# Tuning a nanobody against an ArsR/SmtB family regulator

The target was a metalloregulator ArsR/SmtB family transcription factor from *Ostreibacterium oceani*.

Target sequence: MNKIMNKMSQQFKALSDLSRLRIIAALCTYDELCACHLSELLGFANATITRHMALLIAADWVRRNKQGRWVYYRLNTDNPLVQALQPTLIQTFQSDATCQADTTRLAAIIVASAADQKLCKLSTH

Starting nanobody (VHH): QVQLQESGGGLVQAGGSLRLSCAASGSISRNYFMGWYRQAPGKQREFVAISYRAATYYAGSVKGRFTISRDNAKNTVYLQMNSLEPEDTAVYYCNVRRRTDEYWGQGTQVTVSA

Structure prediction before any mutation:
């Protein structure tokens, strides 16, 4: 049983989903994001976003950080596979029409929520 | 710690323009929101405009007349106010925030005469 090959398989499987690819693309563009912004971007309930983020975290694509009541997600740039693939992923996502639209819409979501002083509430887990 | 200094307020006739500036001391990354709020006498403070990276968002009452911009090299956010109306009369406050970090300026008075 090869732990390295099993982990690599998990890491690639984590990207075999269009919603998770859009989440990764958003995190390539924005340094950190909250679940509520991703929920509004993708049109999913927060619980669905939390499940996708759990899969990405388990596969070392994403790190979850907490500051007070705020929960944020970032790309896990300490992981060697993430580091190696990030430049290629960024170039691919920047040329994709869906990712371009997501980038624009996400900025609008973020600034509107900040204007209303909405909180990205802490997951109770 | 961030300190904010607003400038550019004053008295202007209706239809006129003013440009507000807010300079931040200290380190402000591109992940900070920079924005403007205003408070007229006897009213609650209200949102005017906010900037995050390249995105901007405006209150409906000022959209099309006000433009927010930022210069990250100078740690400064600007509010260009055109077509000013007497209803825009207020103390304008600069706001800078990220997550739980939030800073306010002391305010600059804008008075628009009929």
């Amino acid at each position: 049983m090869n732990k390295i090959m099993n982990k690599m398989s998990q890491q690639f499987k984590a990207l075999s989903d269009l919603s998770r690819l859009r989440i990764i693309a958003a995190l390539c563009t924005y340094d950190e994001l909250c679940a509520c912004h991703l929920s509004e971007l993708l049109g999913f309930a927060n619980a669905t976003i939390t499940r996708h983020m759990a899969l990405l975290i388990a596969a070392d694509w994403v790190r979850r950080n907490k500051q007070g009541r705020w929960v944020y997600y970032r790309l896990n740039t300490d992981n060697p596979l993430v580091q190696a693939l990030q430049p290629t992923l960024i170039q691919t996502f920047q040329s994709d029409a869906t990712c371009q639209a997501d980038t624009t819409r996400l900025a609008a979501i973020i600034v509107a929520s900040a204007a209303d002083q909405k909180l990205c509430k802490l997951s109770t887990h | 710690q961030v300190q904010l200094q607003e400038s550019g307020g004053g008295l202007v006739q209706a239809g006129g323009s003013l440009r507000l500036s807010c300079a931040a001391s200290g380190s402000i990354s591109r992940n900070y929101f920079m924005g403007w709020y205003r408070q007229a006498p006897g009213k609650q403070r209200e949102f005017v405009a906010i900037s995050y990276r390249a995105a901007t968002y405006y209150a409906g009452s000022v959209k099309g007349r006000f433009t927010i911009s930022r210069d990250n090299a100078k740690n400064t956010v600007y509010l260009q106010m055109n077509s000013l109306e007497p209803e825009d009369t207020a103390v304008y406050y600069c706001n800078v925030r990220r997550r739980t970090d939030e800073y306010w300026g002391q305010g600059t008075q804008v008075t628009v005469s009929a």

The site combined a target loop (Tyr30 and the acidic Asp31 and Glu32), a helical patch of nonpolar side chains (Ala107, Ile110, Val111 and Ala114), and strands carrying Gln67, Trp70, Tyr72 and Arg74. The nanobody's CDR1 and CDR2 met the loop and helix, while CDR3 reached from the helix to Glu32 and the strands. Residues are numbered sequentially along each chain, not by an antibody scheme.

All structures and outcomes here were computed, and none was checked by experiment. Each trial was compared with the parent, the best design up to that point.

## 1. Positions 53 and 55

Serine in place of Arg53 and glutamate in place of Ala55, both in CDR2, made predicted affinity far lower. Arg53 had hydrogen-bonded to the backbone of target Thr29 and leaned on Tyr30, while Ala55 sat against target Ala107 and Val111. The variant could not be placed reliably. A charge beside that nonpolar patch was probably costly, though either mutation could have been responsible.

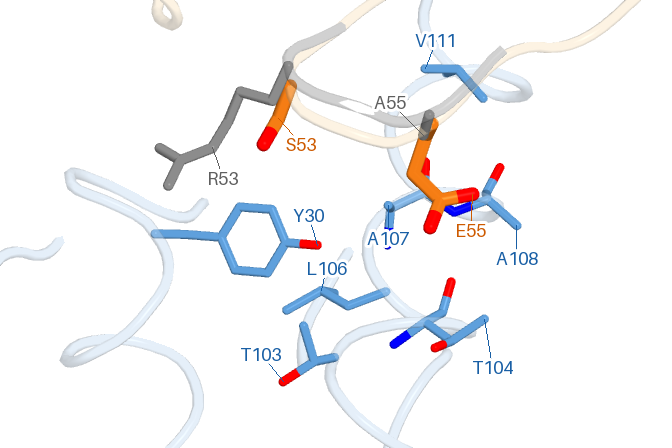
Serine at 53 and glutamate at 55 (orange, old side chains gray), laid onto the parent's pose near target Tyr30, Ala107 and Val111 (blue). Here and below, any dashes link polar atoms that lie close in one sampled model; some don't hold up in repeat predictions, and the text doesn't count them.

## 2. Positions 57, 97 and 100

Aspartate in place of Tyr57, with glutamates in place of Arg97 and Thr100, was strongly disfavored by the calculation. Tyr57 in CDR2 had covered target Val111, Ala112 and Ala115. In CDR3, Arg97 had hydrogen-bonded to the backbone of target Ala114, and Thr100 had grazed Gln67. No dependable pose emerged, perhaps because carboxylates suit neither nonpolar surfaces nor backbone carbonyls.

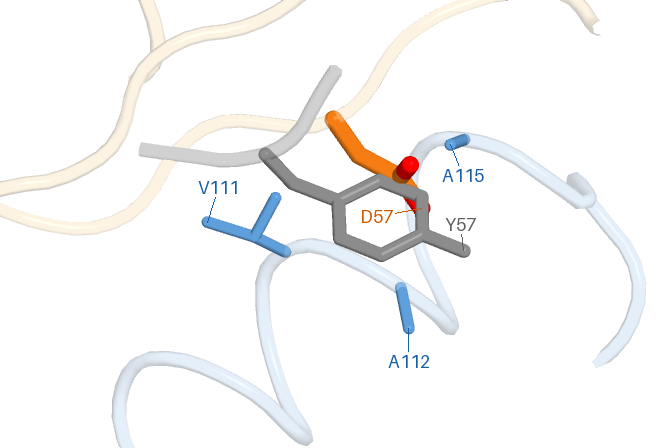
Aspartate in place of Tyr57, beside target Val111, Ala112 and Ala115.

## 3. Position 52

With arginine in place of Tyr52, the modelled interaction got much weaker. This CDR2 ring had bridged the target's loop and helix, touching Tyr30, Ile110 and Val111. A flexible, charged chain presumably filled that space poorly, and the binder's placement became uncertain.

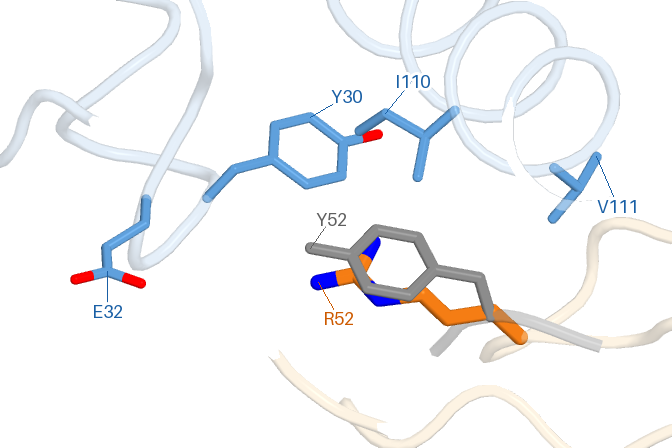
Arginine in place of Tyr52, with target Tyr30, Ile110 and Val111.

## 4. Positions 57 and 97

Tryptophan in place of Tyr57 and tyrosine in place of Arg97 were together computed to be unfavorable. Both original residues had rested near the end of the target helix. Losing arginine's hydrogen bond to target Ala114 is a plausible cause, but there was no trustworthy pose to confirm it.

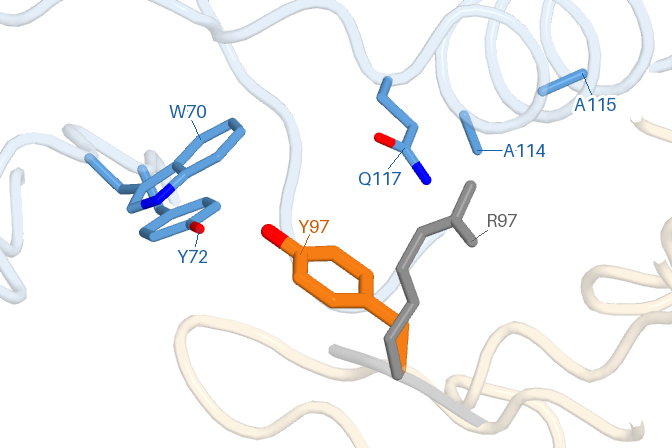
Tyrosine in place of Arg97, laid onto the parent's pose near target Ala114, Ala115 and Gln117.

## 5. Position 57

Phenylalanine in place of Tyr57 left predicted affinity about the same. The ring still lay against target Val111, Ala112 and Ala115, suggesting that the hydroxyl added little. The mutation was not kept.

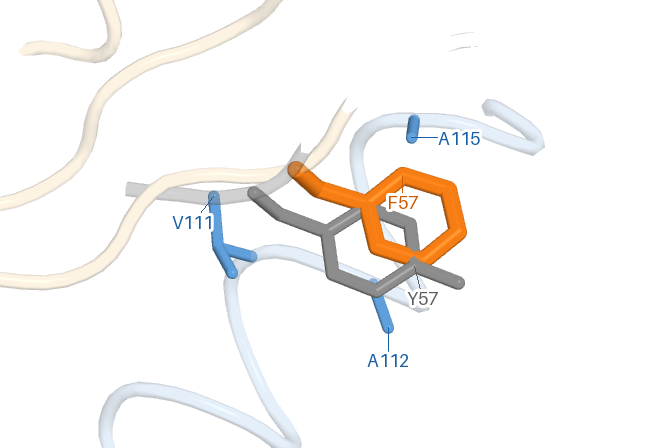
Phenylalanine in place of Tyr57, beside target Val111, Ala112 and Ala115.

## 6. Positions 57 and 97

Predicted affinity was lower with methionine in place of Tyr57 and valine in place of Arg97. Methionine could in principle suit the surface around target Val111, but valine's side chain cannot donate a hydrogen bond to target Ala114. The pose was too uncertain to show what either did.

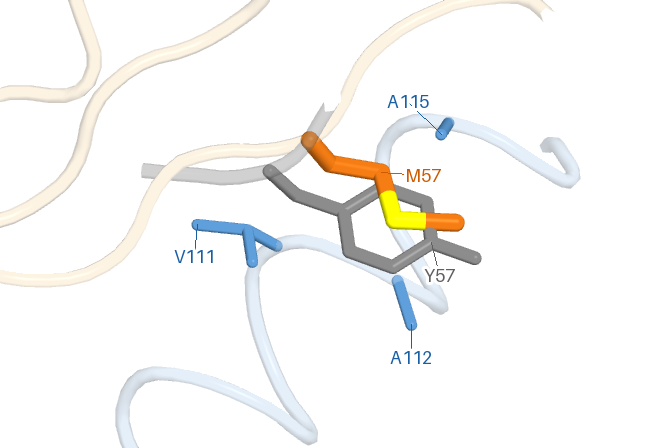
Methionine in place of Tyr57, near target Val111, Ala112 and Ala115.

## 7. Position 97

Glycine in place of Arg97 was disfavored by the calculation. Removing the side chain that had reached target Ala114 was enough to leave the pose unresolved. The loss of Arg97 may therefore have contributed in trials 2, 4 and 6. The starting design remained the parent.

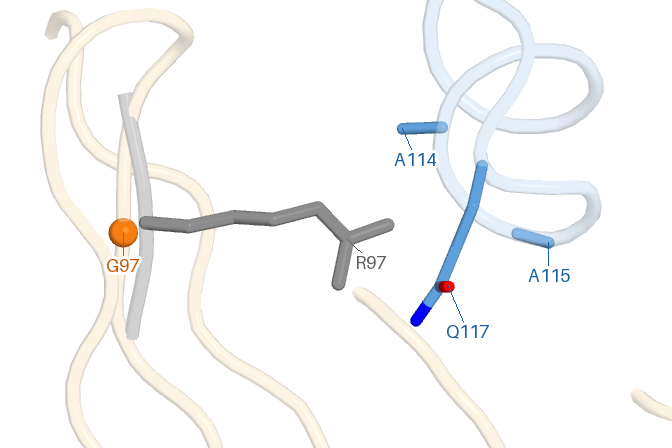
Glycine in place of Arg97, laid onto the parent's pose beside target Ala114, Ala115 and Gln117.

## 8. Position 54

Glycine in place of Ala54 made the modelled interaction stronger, and this variant became the parent. Neither residue touched the target consistently, so direct contacts do not explain the gain. Glycine's flexibility may have let CDR2 settle differently. Elsewhere, Tyr52 gained contact with target Ala107, while Arg98 lost its salt bridge to target Glu32 and Arg99 its packing against target Tyr72.

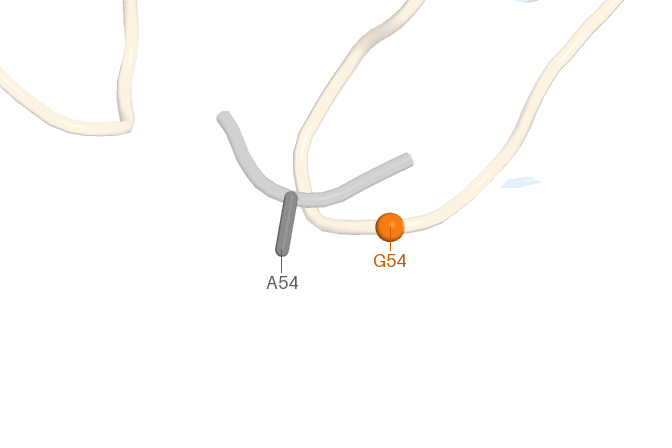
Glycine in place of Ala54, with no target residue close enough to draw.

## 9. Positions 29, 53 and 57

Asparagine in place of Ser29, tyrosine in place of Arg53 and asparagine in place of Tyr57 gave higher predicted affinity. All three were carried forward.

Position 29 in CDR1 made no lasting contact before or after. Tyr53 stayed against target Tyr30, now pairing ring with ring, and hydrogen-bonded to the target backbone at Asp31 instead of Thr29. Asn57 kept target Val111 and Ala115 but lost Ala112, and Arg98 regained its salt bridge with target Glu32. The aromatic pairing is an appealing explanation, although this trial did not isolate it.

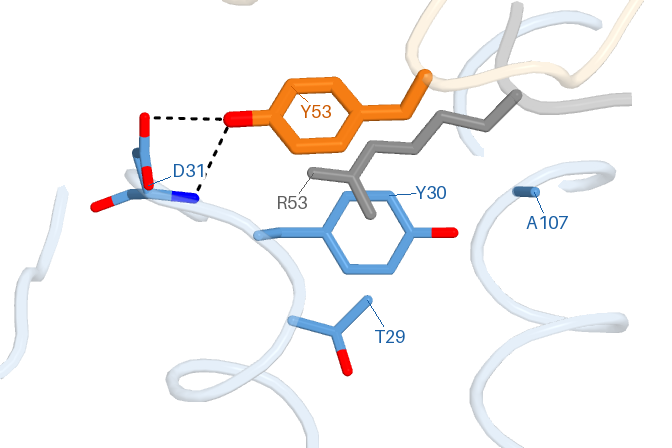
Tyrosine in place of Arg53, with target Thr29, Tyr30 and Asp31.

## 10. Positions 30, 33 and 52

Proline in place of Arg30, tyrosine in place of Phe33 and phenylalanine in place of Tyr52 were computed to be highly unfavorable. In CDR1, the binder's Arg30 had formed a salt bridge with target Asp31, and Phe33 had rested on target Ile110 and Ala114. The mutations removed that charge, added a hydroxyl by the nonpolar helix and took one from the ring beside target Tyr30. With no reliable pose, their effects could not be untangled.

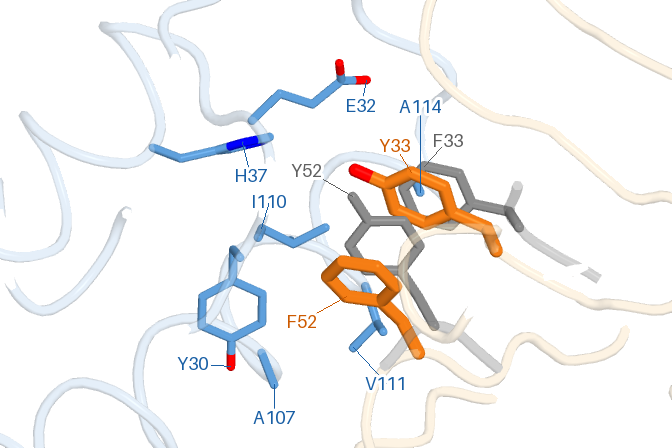
Phenylalanine at 52 and tyrosine at 33, near target Tyr30, Ile110 and Ala114.

## 11. Positions 99 and 100

Leucine in place of Arg99 and glutamine in place of Thr100 were favored by the calculation, giving a new parent. Arg99 had made a salt bridge with target Glu32 and hydrogen bonds to Gln67 and Tyr72, but sat near the target's positive Arg74. Leu99 instead nestled against target Gln67, Trp70 and Tyr72, and Gln100 met Gln67 more fully than threonine had. Nonpolar contact with the rings, less repulsion and a longer reach at 100 may together have outweighed the lost polar bonds.

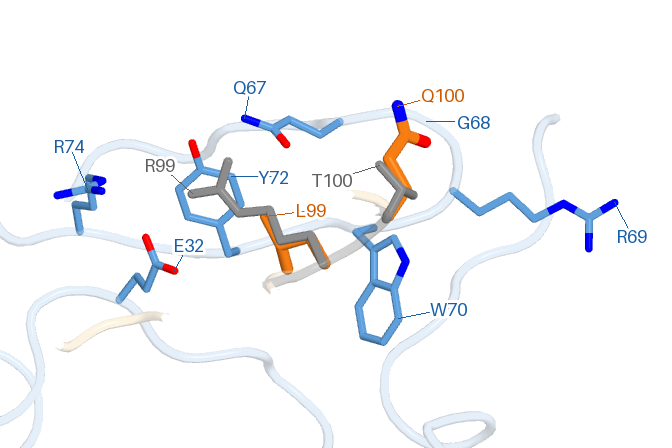
Leucine at 99 and glutamine at 100, with target Gln67, Trp70, Tyr72 and Arg74.

## 12. Position 52

Glutamate in place of Tyr52 sent predicted affinity far lower. The ring that had touched target Tyr30 and Ile110 was gone, and no convincing pose remained. Both charges had now fared badly here, pointing to a need for aromatic bulk.

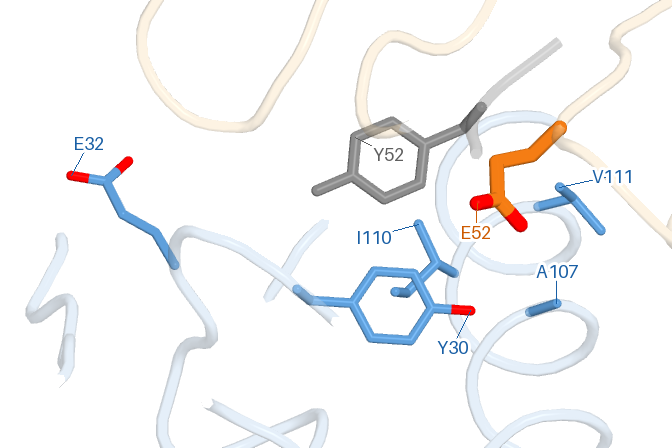
Glutamate in place of Tyr52, near target Tyr30, Glu32 and Ile110.

## 13. Position 100

With threonine in place of Gln100, restoring the starting residue, the modelled interaction became much weaker. Glutamine had lain against target Gln67, whereas threonine hydrogen-bonded to Glu32 and touched Tyr72. The binder shifted, and target Asp31 lost its salbridge with the binder's Arg30 and its backbone hydrogen bond with Tyr53. Alongside Leu99, glutamine apparently helped hold the overall pose.

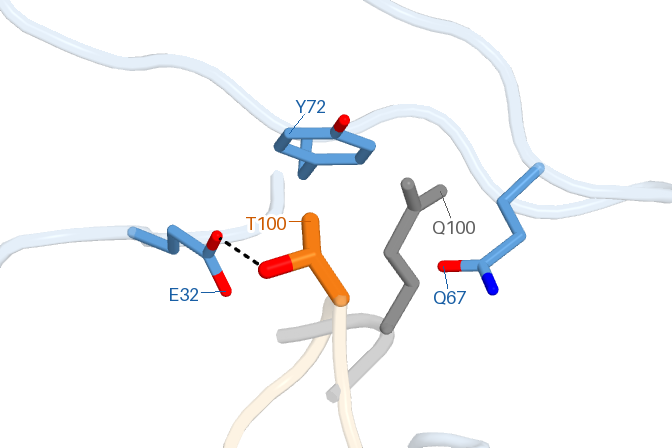
Threonine in place of Gln100, with the parent laid onto the new pose near target Glu32, Gln67 and Tyr72.

## 14. Position 53

Glycine in place of Tyr53 was heavily disfavored by the calculation. Tyrosine had pressed against target Tyr30 and hydrogen-bonded to both the backbone and side chain of Asp31. Glycine only brushed target Tyr30 and Ala107, and the binder's Arg30 lost its salt bridge. New contacts elsewhere seemingly could not replace the ring.

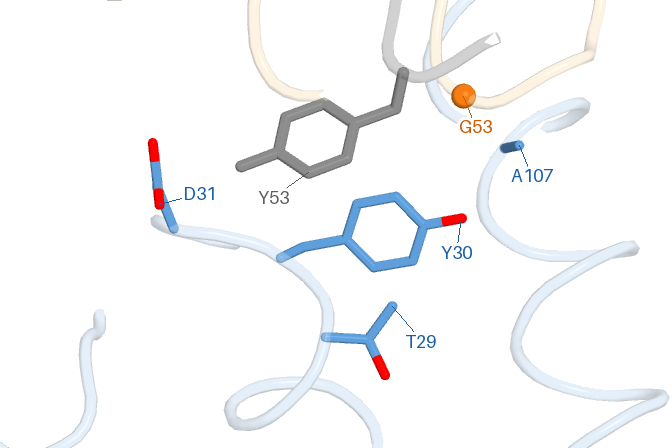
Glycine in place of Tyr53, with target Tyr30, Asp31 and Ala107.

## 15. Positions 33 and 100

Tyrosine in place of Phe33 and tryptophan in place of Gln100 gave much lower predicted affinity. Tyr33 kept the contacts with target Ile110 and Ala114, and Trp100 reached target Trp70 and Tyr72 as well as Gln67. However, Leu99 lost contact with target Gln67, and Arg98 its packing against Glu32. These changes do not clearly explain so large a drop; crowding or a buried hydroxyl is possible.

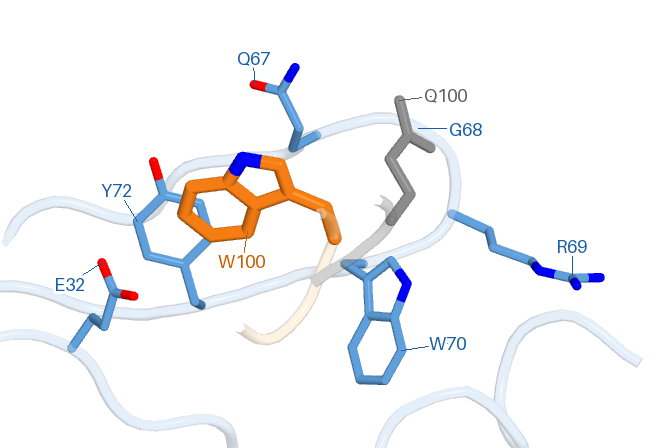
Tryptophan in place of Gln100, beside target Gln67, Trp70 and Tyr72.

## 16. Positions 97 and 98

Tyrosine in place of Arg97 and lysine in place of Arg98 were computed to be very unfavorable. Tyr97 touched target Lys121 instead of bonding to the Ala114 backbone. Lys98 paired with target Asp31, giving up arginine's salt bridge to Glu32 and hydrogen bond to Tyr72. The pose moved, and Arg30 and Phe33 lost their respective contacts with target Asp31 and Ala114, suggesting that one or both replaced arginines had helped position the binder.

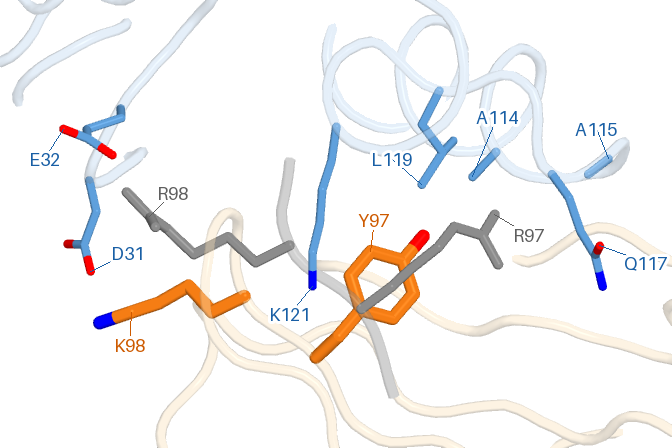
Tyrosine at 97 and lysine at 98, with target Asp31, Glu32, Ala114 and Lys121.

## The resulting design

The best design came from trial 11: QVQLQESGGGLVQAGGSLRLSCAASGSINRNYFMGWYRQAPGKQREFVAISYYGATNYAGSVKGRFTISRDNAKNTVYLQMNSLEPEDTAVYYCNVRRLQDEYWGQGTQVTVSA

Its new residues were Asn29, Tyr53, Gly54, Asn57, Leu99 and Gln100. Predicted affinity was far higher than at the start, with moderate confidence in the modelled interface.

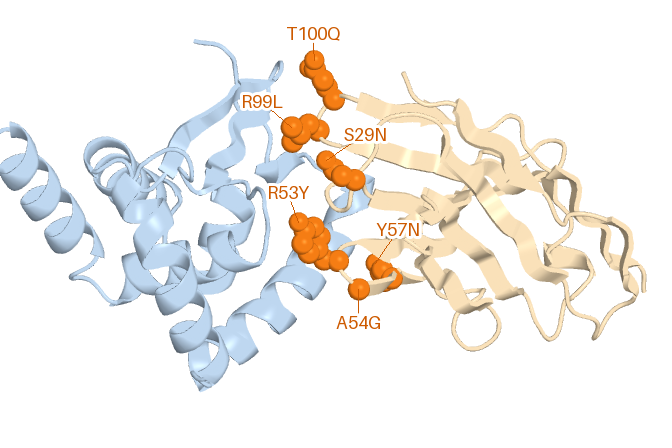
The whole final complex, with the target pale blue, the binder pale orange and the mutated side chains as orange spheres.

## What this target wants

At the target helix, the predictions favor uncharged, closely fitting side chains: Phe33, a small Ala55, and Tyr52 bridging to target Tyr30. They also favor Arg97 as a hydrogen-bond donor to the helix backbone. Position 57 was more forgiving, accepting tyrosine, phenylalanine or, alongside other mutations, asparagine.

At the acidic loop, they favor a hydrogen-bonding ring at binder position 53, with glycine next to it. The binder's Arg30 and Asn31 engaged target Asp31, and Arg98 engaged Glu32. At the strands, they favor nonpolar Leu99 paired with Gln100.

The predictions argue against a charge at 52, stripping the side chain from 53 or 97, and threonine at 100 beside Leu99. Acids facing the helix, tyrosine at 33 and tryptophan at 100 also look risky, though they were tried only in combinations.